Editing an antibody against a GNAT acetyltransferase

The target was a GNAT family acetyltransferase from Lactobacillales, possibly a single domain of it. Its site combined an exposed loop, an acidic helix and a partly aromatic patch, and the binder was an antibody Fv. Every structure and binding effect here was computed, not measured.

Target: MREKLKHAYQTERLVLAPVTIDDAPDMFEYASNPENAYYVFETNKTLEDTKDIIQKIFIENGLGKFGIFLNEKLIGTIYFLNLDDRNKSAELSYVLNKKFEGHGYATEAAIKLRDIFFTELEGERLYARHTFDNLKSMNLIARIGMKIEGTLRKSYCFHGRQVDLAIWSMTRDDL

Starting antibody: VH: DVQLQESGPSLVKPSQTLSLTCSVTGDSIKKPSWSWIRKFPGNRLEYMGYVRSDGFAFYNPSLKSRISITRDTSKNQYYLDLNSVTTEDTATYYCANKGYEYWGQGTLVTVSA VL: DIVLTQSPATLSVTPGNSVSLSCRASQSVIDMLHWYQQKSHESPRLLIKAASTRLSGIPSRFSGSGSGTDFTLSINSVETEDFGMYFCQQGLGFPSTFGGGTKLEIK

Structure prediction before any mutation:
Amino acid sequence: MREKLKHAYQTERLVLAPVTIDDAPDMFEYASNPENAYYVFETNKTLEDTKDIIQKIFIENGLGKFGIFLNEKLIGTIYFLNLDDRNKSAELSYVLNKKFEGHGYATEAAIKLRDIFFTELEGERLYARHTFDNLKSMNLIARIGMKIEGTLRKSYCFHGRQVDLAIWSMTRDDL
Amino acid sequence: DVQLQESGPSLVKPSQTLSLTCSVTGDSIKKPSWSWIRKFPGNRLEYMGYVRSDGFAFYNPSLKSRISITRDTSKNQYYLDLNSVTTEDTATYYCANKGYEYWGQGTLVTVSA
Amino acid sequence: DIVLTQSPATLSVTPGNSVSLSCRASQSVIDMLHWYQQKSHESPRLLIKAASTRLSGIPSRFSGSGSGTDFTLSINSVETEDFGMYFCQQGLGFPSTFGGGTKLEIK
């Protein structure tokens, strides 16, 4: 599974490719916006905060993690978490710059990684989690064909509160 | 101090290949993307394409069968090849970085018999 | 391709006066619209990126506004060094495209 990942993939409108330090200004645009960061990460206060995140998360631990590029601009990230070669499973996670919502970009990227996971990576189970008030994530997860599996009770500390997560999944047979 | 410089022939005969080099100093071409743009007589600008550090290249569909953009990271250079040129390919050719803050000075290429 | 239509094609102005240059896109480009100045025998110079963000070193008399399909470059109190060609460019669709330009000339 991990050995079969390409470093970059192309969709109709997007390139999914590694994030570099030079992408920091584009990432900072949405990472410094509290409304964009709310469900995903702590708001970045400086460009250097964003460079540190890129280095630690996307470079040092970058396997299966992609920038979403529209032409030359980084407009978000999408990645596999918890890649499990033994059980052939992974979690899908994403964030999109709020300016670029409403154009199907996140769905296009998610469908590409979904298809790669079940075909090229020979995966069996792809899943996603979201807080119950995160309707944008829920709608994307539903659009790419996942089915609700249940509630992970008090599984996540979110802005100082323990909250439930919804968990969704799909299997190879759902395609 | 980032600088880009185009180099290559100023005159090319019809049906030949136009080949240009962009030399970059003060920055690395391993960075995300590097572009070619041309300006025709009459002030019309045309985006030709770009090459990414990950090996993907994107070409204007009007040129797709004739164009190639490549790079040599050991020389810190990237290249334009445009095949089967006609007099309509006469233009000033520019190289530029991502974000288009830095452009080369431009090189006029004339295509004539 | 996304077509950018710039108007007027030529704008004659006395130094000290203010002007506005228009760029209209055939479909929404969100805010991915950029403005360039090009003087004779020079490379294009990026003035404004993402509709309204002025580049470092660009005089404050230049400003950009608009979103979606309608964009404006404003030059408050034109100076003699401002004469030349002005282009808009969209970076949302592929290929990226340029407007036909507005020539700013002395009246």

Numbering runs sequentially along each chain. Antibody residues are marked heavy or light, and all others are the target's. At the start, the heavy chain surrounded Glu72 and reached the acidic Asp22, Asp23 and Asp26, while the light chain met Asn71, Lys99 and Phe100.

The first design was light M32Q+F94A. In CDR-L1, light Met32 had packed on Lys73 and Phe100, and in CDR-L3, light Phe94 had rested on Asn71. The change was predicted to help binding, and it became the current lead. The glutamine kept the methionine's partners, the alanine only grazed Asn71, and heavy Arg52 gained a hydrogen bond to the Pro18 backbone. A polar amide may suit the neighbourhood of Lys73, but neither edit was tested alone.

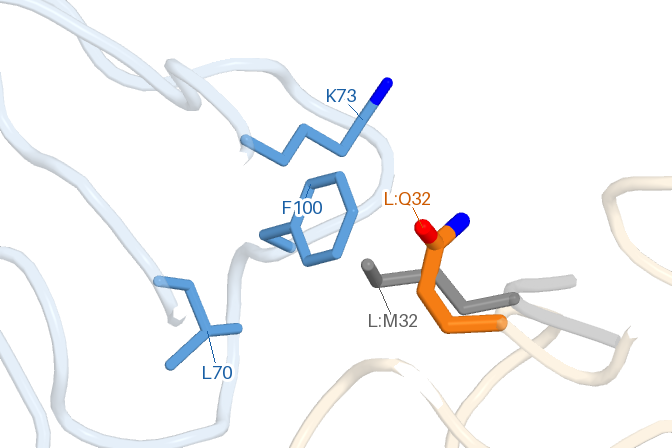
Light M32Q beside Leu70, Lys73 and Phe100, with the old side chain gray, the new one orange and target residues blue. In every panel, a dashed line is a polar contact in that particular model; only those that persist from model to model count as bonds in the text.

Light G91Y+A94T changed a glycine whose backbone bonded to Asn71 and the alanine that grazed it. The pair seemed to diminish predicted affinity. The tyrosine kept the backbone bond and the threonine bonded to the Arg13 backbone, so these contacts did not explain the loss.

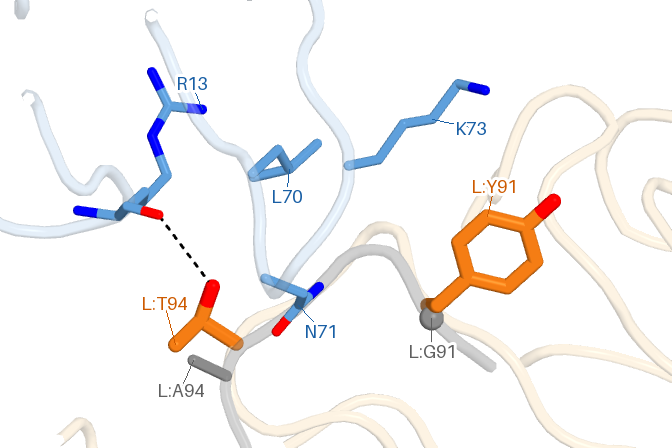
Light G91Y+A94T with Arg13, Leu70, Asn71 and Lys73.

Light S96Y replaced a CDR-L3 serine that had only brushed Asn71. In the model, it greatly destabilized the complex. The tyrosine made a backbone bond to Asn71 and packed on Asn71 and Glu72, but heavy Ser33 lost its bond to Glu72, heavy Lys31 its salt bridge, and light Ile30 its hold on Phe100. The ring probably crowded the centre of the interface.

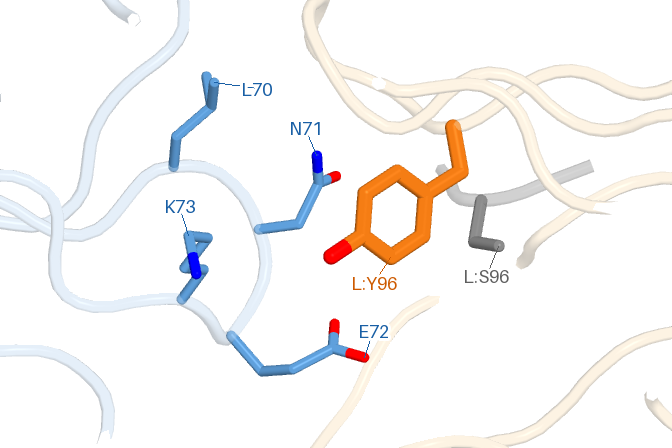
Light S96Y with Leu70, Asn71, Glu72 and Lys73.

Heavy K31R altered a CDR-H1 lysine that packed on Asp22 and formed a salt bridge with it. The change was computed to be about neutral for binding and was not kept. The arginine scarcely reached Asp22, suggesting that the bridge was dispensable.

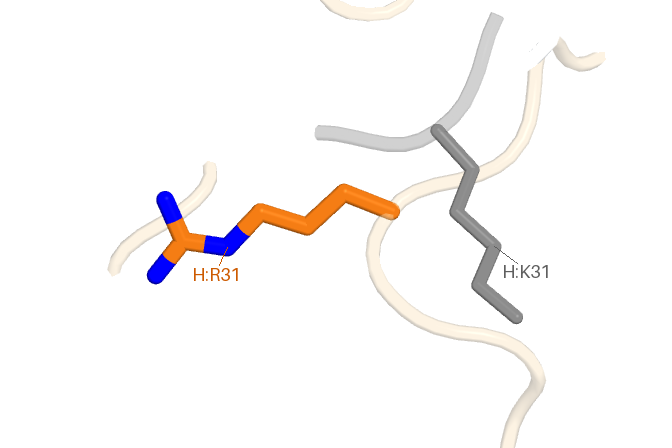
Heavy K31R, with the old binder overlaid on the new pose and no target residue near enough to draw.

Next came heavy F56H + light Q32W. The CDR-H2 phenylalanine had lain on Ala8 and Val15, the glutamine on Lys73 and Phe100. The edits seemed to diminish predicted affinity sharply. The histidine kept only Ala8 and the tryptophan only Lys73, while CDR-H1 lost contacts with Asp22. Reduced nonpolar packing at either position could have been responsible.

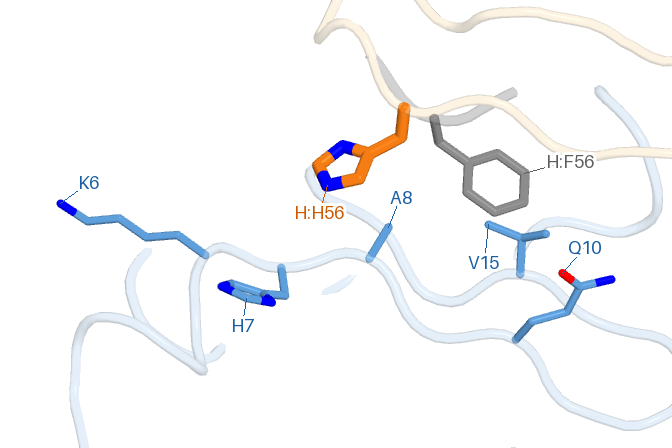
Heavy F56H with Lys6, His7, Ala8, Gln10 and Val15.

Heavy Y50N+F56Y changed that phenylalanine again, along with a CDR-H2 tyrosine that bonded to the Asn71 backbone and packed on Glu72. The modelled complex was left about as stable, and the current lead stayed. The asparagine kept only the packing, and the new tyrosine still covered Ala8 and Val15. Heavy Phe58 gained Val15 and Phe69, perhaps offsetting the lost bonds.

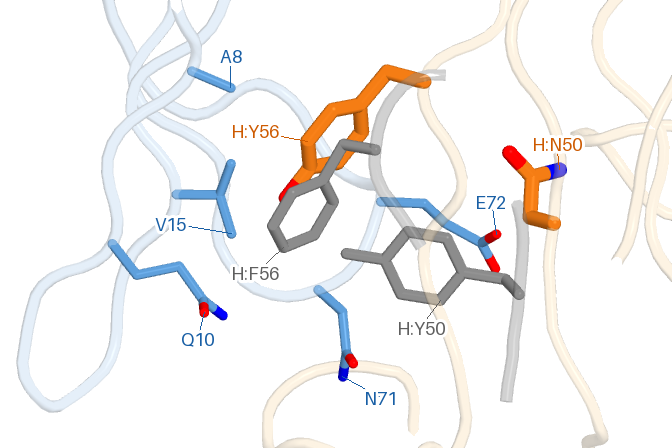
Heavy Y50N+F56Y with Ala8, Gln10, Val15, Asn71 and Glu72.

In light L92Y+G93S, both original residues had backbone bonds to Asn71, and the leucine also packed on Leu70 and Phe100. The change was predicted to hurt binding. The serine kept its bond, but the tyrosine left Leu70 and Asn71 for bonds to His103 and Tyr105, and light Ile30 lost Phe100. The added bulk may have shifted the loop.

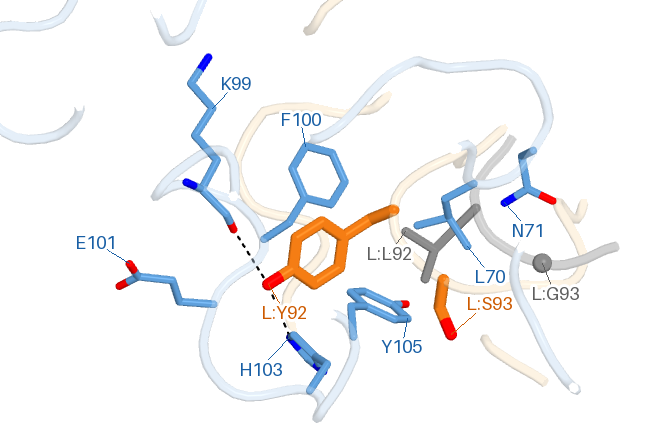
Light L92Y+G93S with Leu70, Asn71, Lys99, Phe100, His103 and Tyr105.

Heavy P32K replaced a CDR-H1 proline that packed on Asp22. It seemed to enhance predicted affinity and became the current lead. The lysine also packed on Asp22, without a salt bridge. Heavy Ser33 traded its Glu72 bond for a backbone bond to Asp22, heavy Asp54 bonded to His7, and heavy Lys31 let go of Asp22. Removing the proline may have let the loop resettle, with a positive charge suited to the acidic helix.

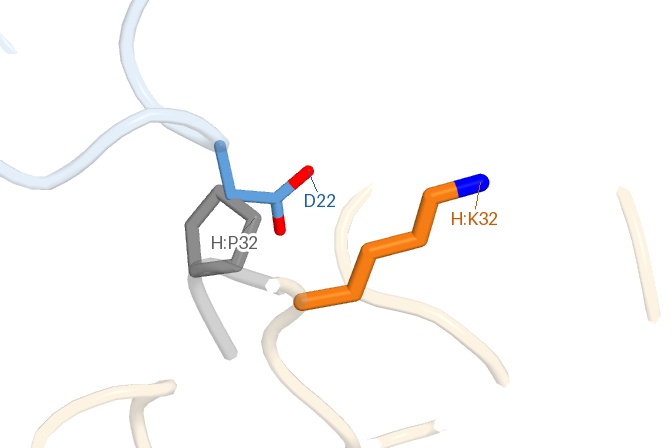
Heavy P32K beside Asp22, with the old binder overlaid on the new pose.

Heavy Y50K+F56H changed rings that now packed on Glu72 and His7, respectively. The computed complex was strongly destabilized. The lysine packed on Glu72 and bonded to its backbone, but heavy Ser35 and heavy Lys98 lost bonds to that residue, and the histidine only skimmed Ala8 and Val15. Both designs with this histidine fared badly, which cast suspicion on it without isolating it.

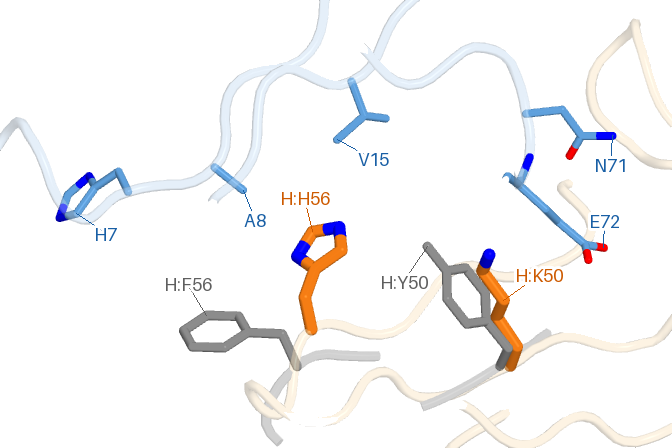
Heavy Y50K+F56H with His7, Ala8, Val15, Asn71 and Glu72.

Heavy K31D + light L92T replaced a lysine now barely in reach of Asp22 and the leucine that packed on Leu70 and Phe100 and bonded to Asn71. The change was predicted to help binding and was carried forward as the current lead. Both new residues made only glancing contacts, the aspartate with Asp22 and the threonine with Leu70, Asn71 and Tyr105, while heavy Phe58 gained Ala8. The contacts offered no clear explanation.

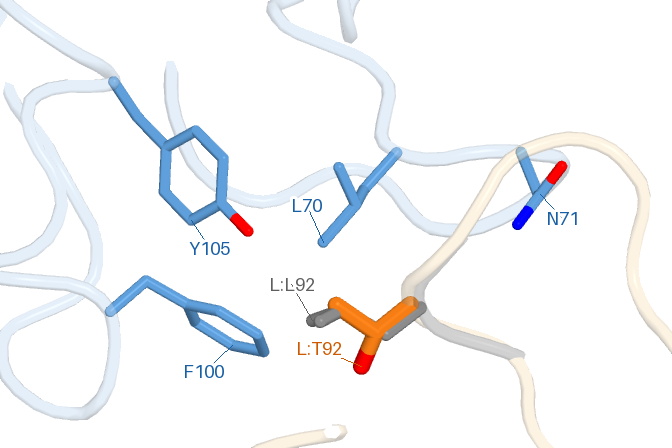
Light L92T with Leu70, Asn71, Phe100 and Tyr105.

Heavy S35E + light D31E changed a serine hydrogen-bonded to Glu72 and an aspartate salt-bridged to Lys99. The pair seemed to lower predicted affinity. Heavy Glu35 sat close to Glu72, heavy Tyr47 lost its contacts there, and light Glu31 touched Lys99 without the bridge. Repulsion between the neighbouring carboxylates was a likely contributor.

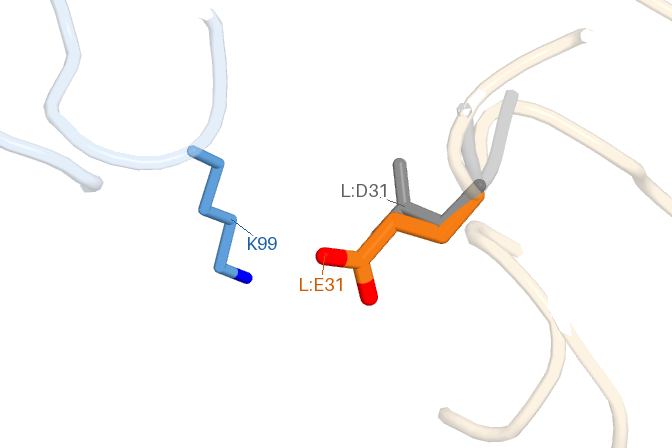
Light D31E beside Lys99.

Light G93Q replaced a glycine whose backbone bonded to Asn71. In the model, it destabilized the complex. The glutamine found no lasting partner, and heavy Ser35 lost its bond to Glu72. With the earlier serine design, this suggested that the turn preferred glycine's small size and flexibility.

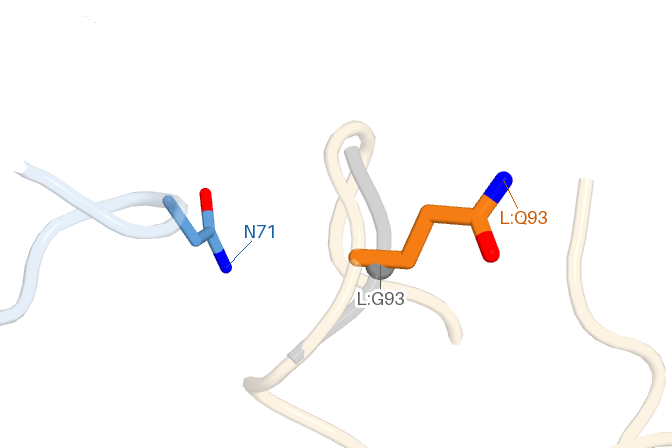
Light G93Q beside Asn71.

Heavy S33I+S35G removed serines that bonded to Asp22, through the backbone, and to Glu72, respectively. The change was predicted to hurt binding. The isoleucine only brushed those acids, the glycine made no stable contact, and CDR-H2 lost His7. New bonds to Thr20 and Asn71 apparently did not compensate.

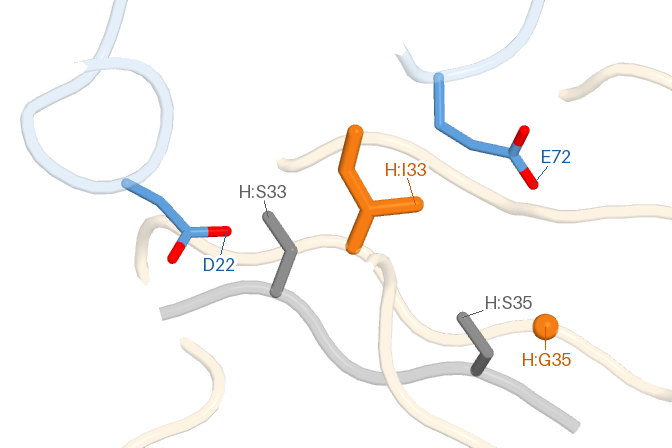
Heavy S33I+S35G with Asp22 and Glu72.

Heavy S33L+R52L changed the same Asp22-bound serine and the arginine bonded to the Pro18 backbone. The edits seemed to diminish predicted affinity greatly. Heavy Leu33 packed on Glu72, heavy Leu52 hardly touched Ala17, and both heavy Ser35 and heavy Tyr47 lost their Glu72 bonds. A nonpolar side chain may have deprived that carboxylate of its polar partners.

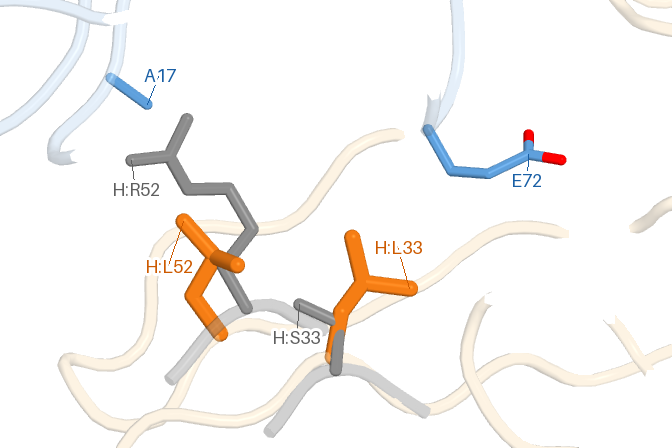
Heavy S33L+R52L with Ala17 and Glu72, the old binder overlaid on the new pose.

Heavy D54E + light D31E lengthened aspartates that held His7 and Lys99, respectively. The modelled complex was destabilized. Heavy Glu54 left His7 for Pro18, and light Glu31 kept the salt bridge but approached the like-charged Glu29. The longer acids probably fitted less well, though their effects were not separated.

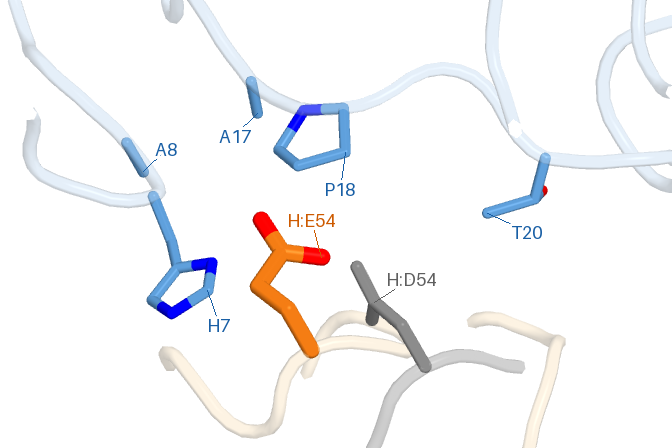
Heavy D54E with His7, Ala8, Ala17, Pro18 and Thr20.

The best design overall carried heavy K31D+P32K and light M32Q+L92T+F94A. It was predicted to bind far better than the starting antibody, with a confidently modelled interface.

Final antibody: VH: DVQLQESGPSLVKPSQTLSLTCSVTGDSIKDKSWSWIRKFPGNRLEYMGYVRSDGFAFYNPSLKSRISITRDTSKNQYYLDLNSVTTEDTATYYCANKGYEYWGQGTLVTVSA VL: DIVLTQSPATLSVTPGNSVSLSCRASQSVIDQLHWYQQKSHESPRLLIKAASTRLSGIPSRFSGSGSGTDFTLSINSVETEDFGMYFCQQGTGAPSTFGGGTKLEIK

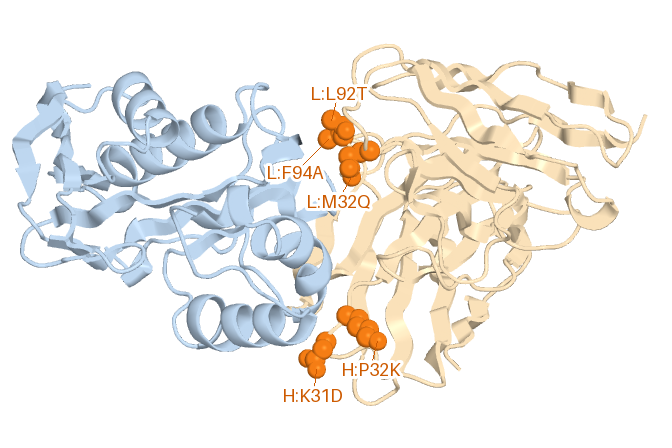
The final complex, with the target pale blue, the binder pale orange and side chains changed from the start as orange spheres.

The predictions favored a binder built around Asn71 and Glu72. Glu72 was held by hydroxyls from heavy Ser35, Tyr47 and Tyr100, and Asn71 by the backbones of light Gly91 and Gly93. The acidic helix suited heavy Lys32 and Lys98, with a small polar residue at heavy 33. On one flank, the favored arrangement put heavy Arg52 at Pro18, heavy Asp54 at His7, and phenylalanines at heavy 56 and 58 over His7, Ala8 and Val15. On the other, light Asp31 paired with Lys99, and light Ile30 and Gln32 covered Phe100. The predictions argued against bulk in CDR-L3 and, less directly because those edits came in pairs, against acidic or aliphatic replacements beside Glu72, histidine at heavy 56, and longer acids in place of the contacting aspartates.